Variants of a minibinder against a PadR domain protein

The target is a transcription regulator PadR N-terminal domain-containing protein from Alphaproteobacteria: MFGASNKEFEILDLLKSGNRLYGLEMVNASDTLKRGSIYVFLGRMVEKGWLESAQEKEETVPGLPRRLYWITGKGKAVYDRAVATRQQFNAWDIEGAGV

The starting design is an 82-residue minibinder: SGPYAGFARMVARELAKFFAALAKTFNRRQRRALSRLERRVARLLRQAARARTLREARRLKQQMFEAIFGFLMRDGAGSDDQ

Predicted starting complex, target first:
Amino acid sequence: MFGASNKEFEILDLLKSGNRLYGLEMVNASDTLKRGSIYVFLGRMVEKGWLESAQEKEETVPGLPRRLYWITGKGKAVYDRAVATRQQFNAWDIEGAGV
Amino acid sequence: SGPYAGFARMVARELAKFFAALAKTFNRRQRRALSRLERRVARLLRQAARARTLREARRLKQQMFEAIFGFLMRDGAGSDDQ
């Protein structure tokens, strides 16, 4: 429903504990993130300062260098505010309000 | 003045507090974006107050959530975006 914002939120959610993941690990952990598009989102999120990344050596998979990604303090702040907003909206009872 | 006017009033009160708190930490660019969001939310709240079905009210609640969520992911990254 949110397009790019929803994908970015899901990536932040996967990294919210400060863990470090490869892009393909995030695809494997998600029903909605796709191999063909995840690196566009990851690149933008690094540019915004929400994530940091580092390239690892090729020793794990020959000819396929991998990047680890992890959340920054700025990314965590964005995530926490988004979660708080979702929680508030979910708690608002449409049929019980104002009665 | 529909069956969801009470919901719309409650949401309006809570969002006014939320927006006021955000505005205190925002620069001029962020405050302009927040003003645009506030106008969009006000229109959605008026529609929610007139909604006749639960499905309409839920759709409008979701639209307000999406507007605010998108704003936070875009413009609400904090003061160090200056």

The site spans two helical stretches of the target, one bearing Phe2, Ser5, Glu8 and Phe9, the other running from Lys74 to Phe89. Loops contribute Trp50, Trp92 and Ile94. The binder meets this surface mainly with its first and third helices. Every structure and every verdict on binding here comes from computation, not from experiment. Each mutant is made from, and compared with, the best design so far, called the template.

1. What happens when Lys61Phe and Phe69Val are combined in the binder's third helix? Lys61 hydrogen-bonds to the backbone of target Phe89 and Trp92, while Phe69 lies against target Phe2, Ser5, Phe9 and Ala82. The result is a large predicted loss, and no reliable complex is modelled. Phenylalanine cannot make lysine's side-chain hydrogen bonds, and valine fills less space than a ring, so either mutation could be responsible.

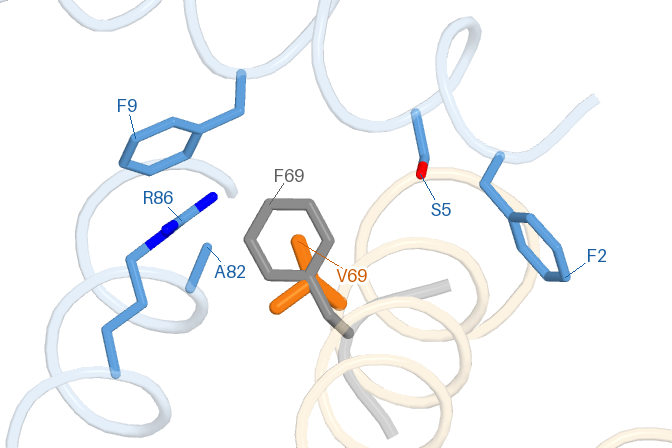
Phe69Val is shown with the old side chain in gray, the new one in orange, and target Phe2, Ser5, Phe9, Ala82 and Arg86 in blue. Each close-up shows one of several predicted models, with close polar atoms joined by dashes; the discussion ignores those that don't recur across predictions.

2. How does Phe65Ile fare? Binder Phe65, in the third helix, rests on target Thr85, Arg86 and Phe89. Predicted binding is greatly reduced, and the binder's placement becomes uncertain. Hydrophobicity alone seems insufficient: isoleucine is shorter and branches next to the backbone, which may fit poorly where a flat ring lay.

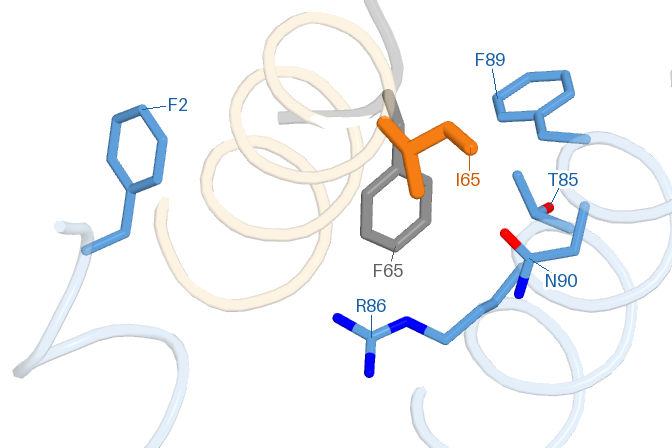
Phe65Ile appears beside target Phe2, Thr85, Arg86, Phe89 and Asn90.

3. What follows from pairing Leu54Met with Phe69Glu? Binder Leu54, at the start of the third helix, touches target Ile94 and Glu95, and Phe69 meets the patch around target Phe2 and Phe9. The predicted effect is strongly negative, with no dependable pose to inspect. Placing a charge among aromatic rings is a plausible cause, although the methionine's share cannot be separated.

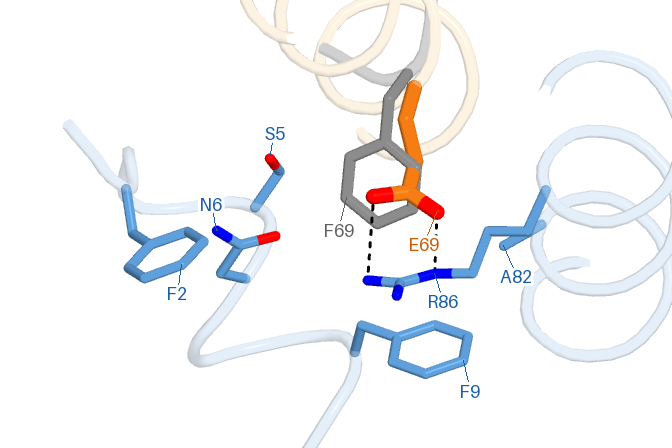
Phe69Glu is drawn with target Phe2, Ser5, Asn6, Phe9, Ala82 and Arg86.

4. What do Phe18Ala and Glu66Ala do together? Binder Phe18, in the first helix, only grazes target Thr85, and Glu66, in the third, leans on target Phe2. Predicted binding is essentially unchanged, so the template stays. Ala18 has no lasting target contact, while Ala66 still meets Phe2, suggesting that neither the ring nor the charge contributes much.

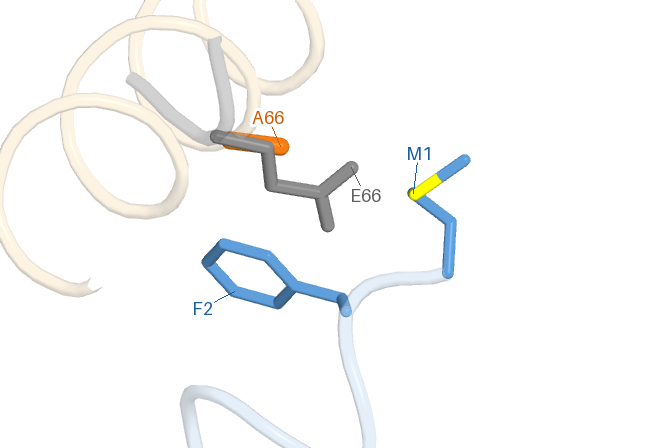
Glu66Ala is shown next to target Met1 and Phe2.

5. How does Glu66Tyr perform, putting a ring where the binder's glutamate touches target Phe2? It brings a predicted loss. Tyr66 also touches Phe2, so the contacts do not explain the decline. An aromatic neighbor on the target is no guarantee that adding a ring will help.

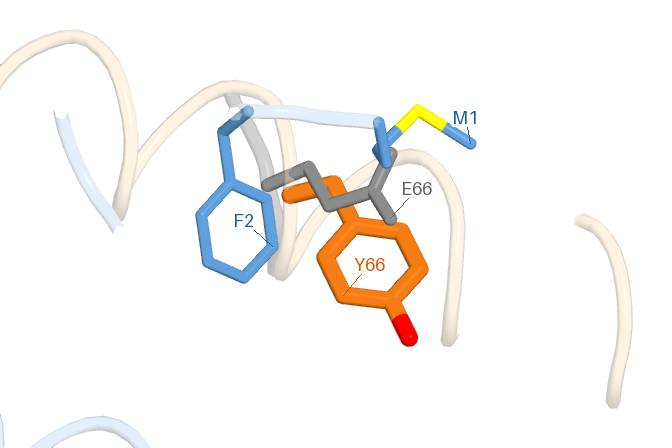
Glu66Tyr appears alongside target Met1 and Phe2.

6. What is the effect of Met73Asn? Binder Met73, late in the third helix, sits among target Ser5, Glu8, Phe9, Trp50 and Val78. The predicted loss is large, and the mutant cannot be placed with confidence. A long, flexible, nonpolar side chain probably suits this largely hydrophobic pocket, whereas a short amide would leave space unfilled and be costly to withdraw from water.

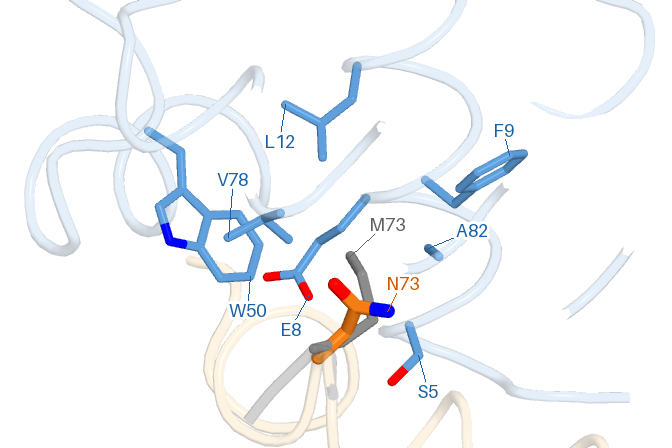
Met73Asn, laid onto the template's pose, is shown among target Ser5, Glu8, Phe9, Leu12, Trp50, Val78 and Ala82.

7. What comes of combining Phe65Asn and Phe69His? The first binder ring covers target Thr85, Arg86 and Phe89, and the second covers target Phe2, Ser5, Phe9 and Ala82. Predicted binding is reduced. Asn65 keeps only Phe89, His69 meets Phe9 and Arg86, and binder Ala77 picks up target Trp50 and Val78. Thinner hydrophobic packing is the likely cost, though it cannot be assigned to either mutation alone.

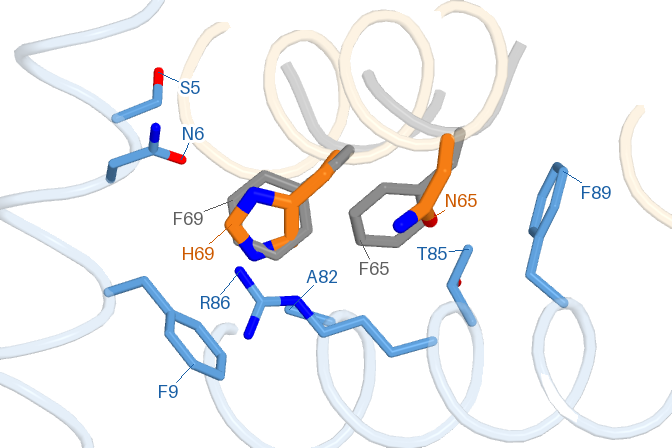
Phe65Asn and Phe69His are drawn with target Ser5, Asn6, Phe9, Ala82, Thr85, Arg86 and Phe89.

8. Does exchanging one isomer for another matter in Leu72Ile? Binder Leu72, in the third helix, lies against target Arg81 and Thr85. There is a predicted gain, and this mutant becomes the template. Ile72 keeps both partners and adds target Ala82, so moving the branch point probably gives a closer fit to the target helix.

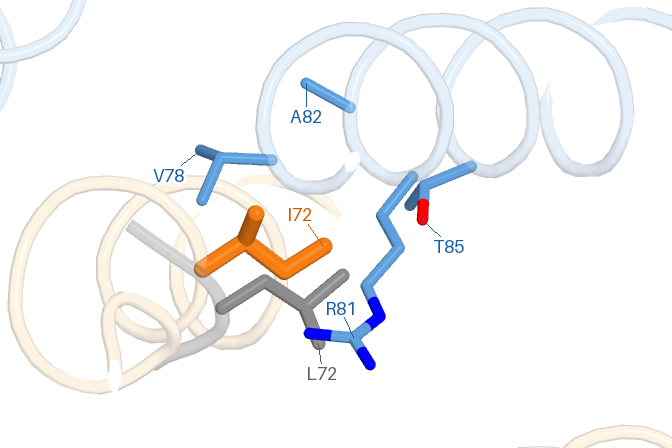
Leu72Ile is shown facing target Val78, Arg81, Ala82 and Thr85.

9. How does the template respond to Phe65Leu, which replaces the ring lying on target Thr85, Arg86 and Phe89? The predicted effect is negative. Leu65 reaches the same residues, but binder Phe69 loses touch with target Ser5. The ring probably fills this space more fully. Both leucine and the asparagine-containing mutant suffer less than the isoleucine mutant did, hinting that branching beside the backbone is an added burden here.

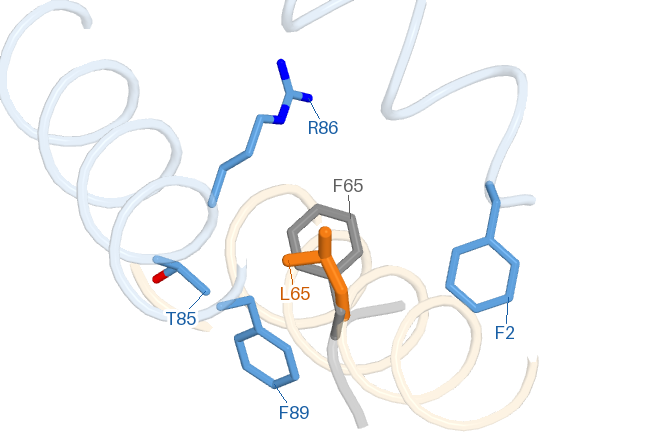
Phe65Leu appears with target Phe2, Thr85, Arg86 and Phe89.

10. What happens when Phe18Ser and Ile68Thr introduce two hydroxyl groups? Binder Phe18 merely brushes target Thr85, while Ile68, in the third helix, contacts target Thr85 and Phe89. Predicted binding is improved, and both mutations pass into the template. Ser18 hydrogen-bonds to target Gln88, and Thr68 retains isoleucine's partners. The new bond, unavailable to the alanine tried earlier, may contribute, but neither mutation is tested alone.

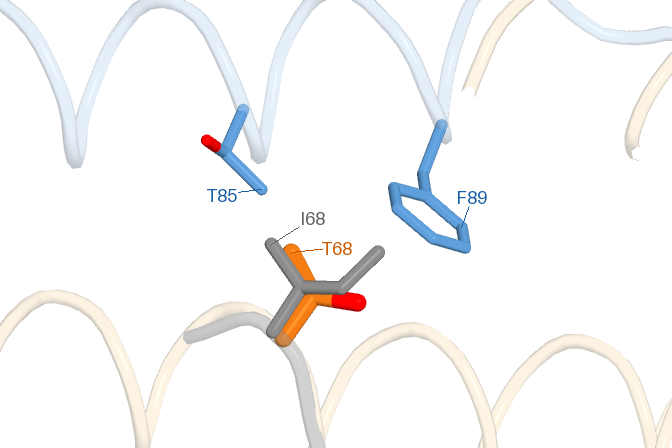
Ile68Thr is shown beside target Thr85 and Phe89.

11. What does Thr53Asp do in a binder loop, where the threonine has no stable contact with the target? It leaves predicted binding about unchanged and is not kept. Asp53 also stays clear of the target. Elsewhere, binder Pro3, Tyr4 and Phe7 gain contact with target Gly98, Ala97 and Trp92, respectively, while binder Arg58 leaves target Ile94. These shifts apparently cancel or matter little.

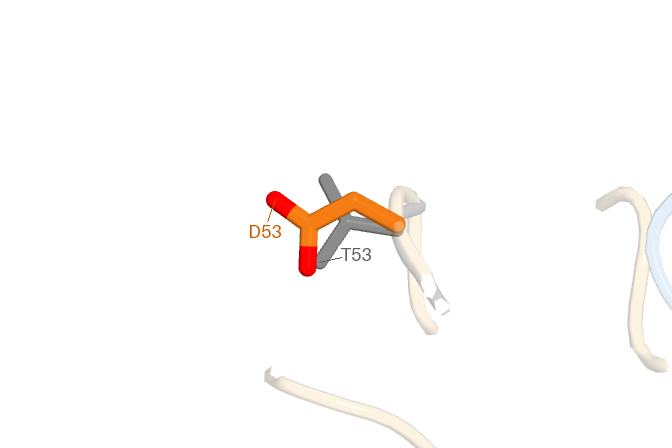
Thr53Asp is shown with no target residue near enough to draw.

12. How does Gly78Pro fare in the loop after the binder's third helix, where the glycine makes only glancing contact with target Lys74? The predicted effect is positive, making this the new template. Pro78 rests on target Ala77 and Arg81, and binder Thr25 gains a hydrogen bond to Arg81. Proline adds nonpolar surface and restricts the backbone, which may steady the loop against the target.

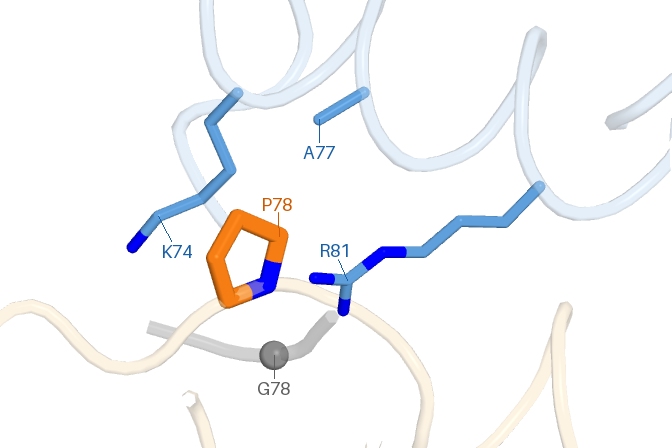
Gly78Pro is shown near target Lys74, Ala77 and Arg81, with the earlier binder laid onto the mutant's pose.

13. What results from Met64Ile, at a third-helix position that touches target Phe89? The predicted effect is roughly neutral, and the template keeps methionine. Ile64 meets Phe89 too, suggesting that either hydrophobic shape can supply this contact.

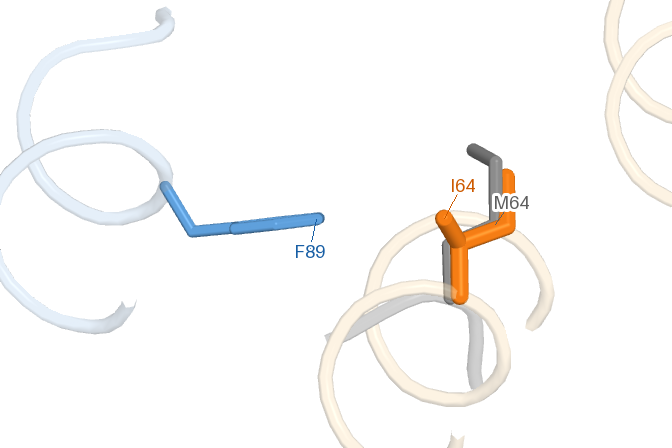
Met64Ile appears next to target Phe89.

14. What does Asp80Trp change? Asp80, in the binder's final loop, forms a salt bridge with target Lys74. There is no clear predicted gain or loss, so aspartate stays. Trp80 lies against the same lysine. Its packing may offset the missing salt bridge, or neither interaction may count for much so near the chain's end.

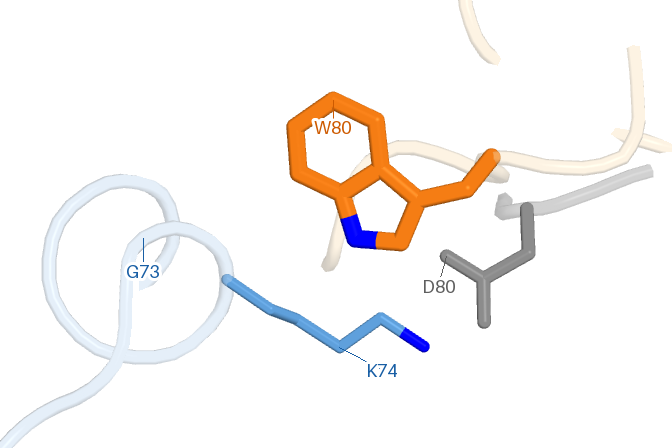
Asp80Trp is drawn with target Gly73 and Lys74.

15. How does Glu66Tyr behave on the present template, where binder Glu66 still touches target Phe2? This time predicted binding is about unchanged, and the mutation is left out. Tyr66 again contacts Phe2, which leaves the difference from mutant 5 unexplained. Tyrosine offers no predicted advantage in either background.

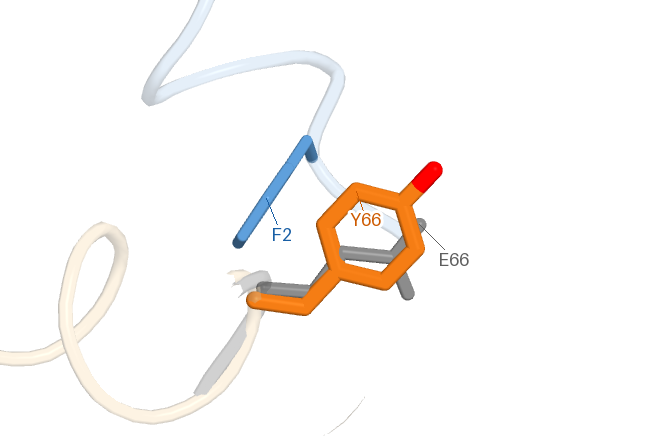
Glu66Tyr is shown beside target Phe2.

16. What is the effect of Thr68Asn, replacing the binder threonine that sits on target Thr85 and Phe89? Predicted binding is much the same, and the template stands. Asn68 keeps only Phe89. Binder Tyr4 gains target Ala97 and Gly98, binder Phe7 gains target Trp92, and binder Arg58 loses target Ile94. Position 68 seems to tolerate small polar side chains that still reach Phe89.

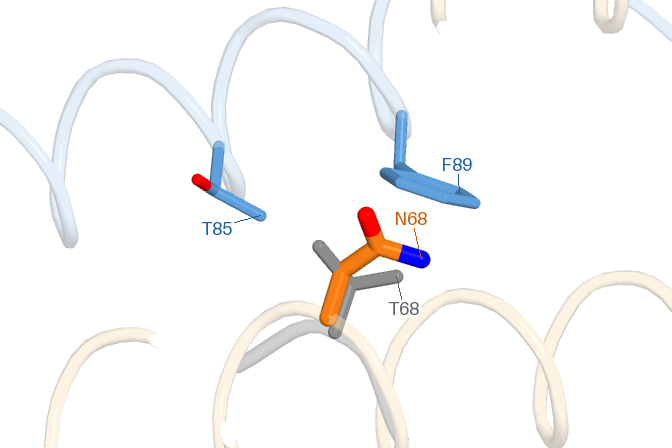
Thr68Asn appears with target Thr85 and Phe89.

The best design overall is mutant 12, which carries Phe18Ser, Ile68Thr, Leu72Ile and Gly78Pro. It shows a large predicted gain over the start, and its interface is modelled with confidence.

Its sequence is: SGPYAGFARMVARELAKSFAALAKTFNRRQRRALSRLERRVARLLRQAARARTLREARRLKQQMFEATFGFIMRDGAPSDDQ

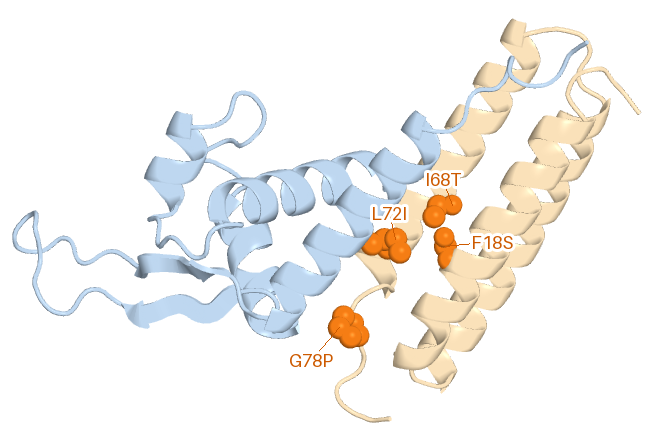
The whole final complex is shown with the target in pale blue, the binder in pale orange, and side chains that differ from the start as orange spheres.

Against this target, the predictions favor a closely fitted hydrophobic face on the binder's third helix. The clearest preferences are for phenylalanine at 65, against target Thr85, Arg86 and Phe89, and a long nonpolar side chain such as methionine at 73, beside target Phe9, Trp50 and Val78. Binder Phe69 and the hydrogen-bonding Lys61 also look worth keeping, though they are changed only in double mutants. The first helix covers target Trp92 through residues these mutants leave untested.

Around that core, the predictions favor isoleucine at binder position 72 and proline at 78, both against target Arg81. They also favor serine at 18, within hydrogen-bonding reach of target Gln88, together with threonine at 68. Binder positions 53, 64 and 80 accept the replacements tried without predicted benefit, and tyrosine at 66 is neutral at best. The changes to avoid are smaller or more polar side chains at 65 and 73, and probably at 69.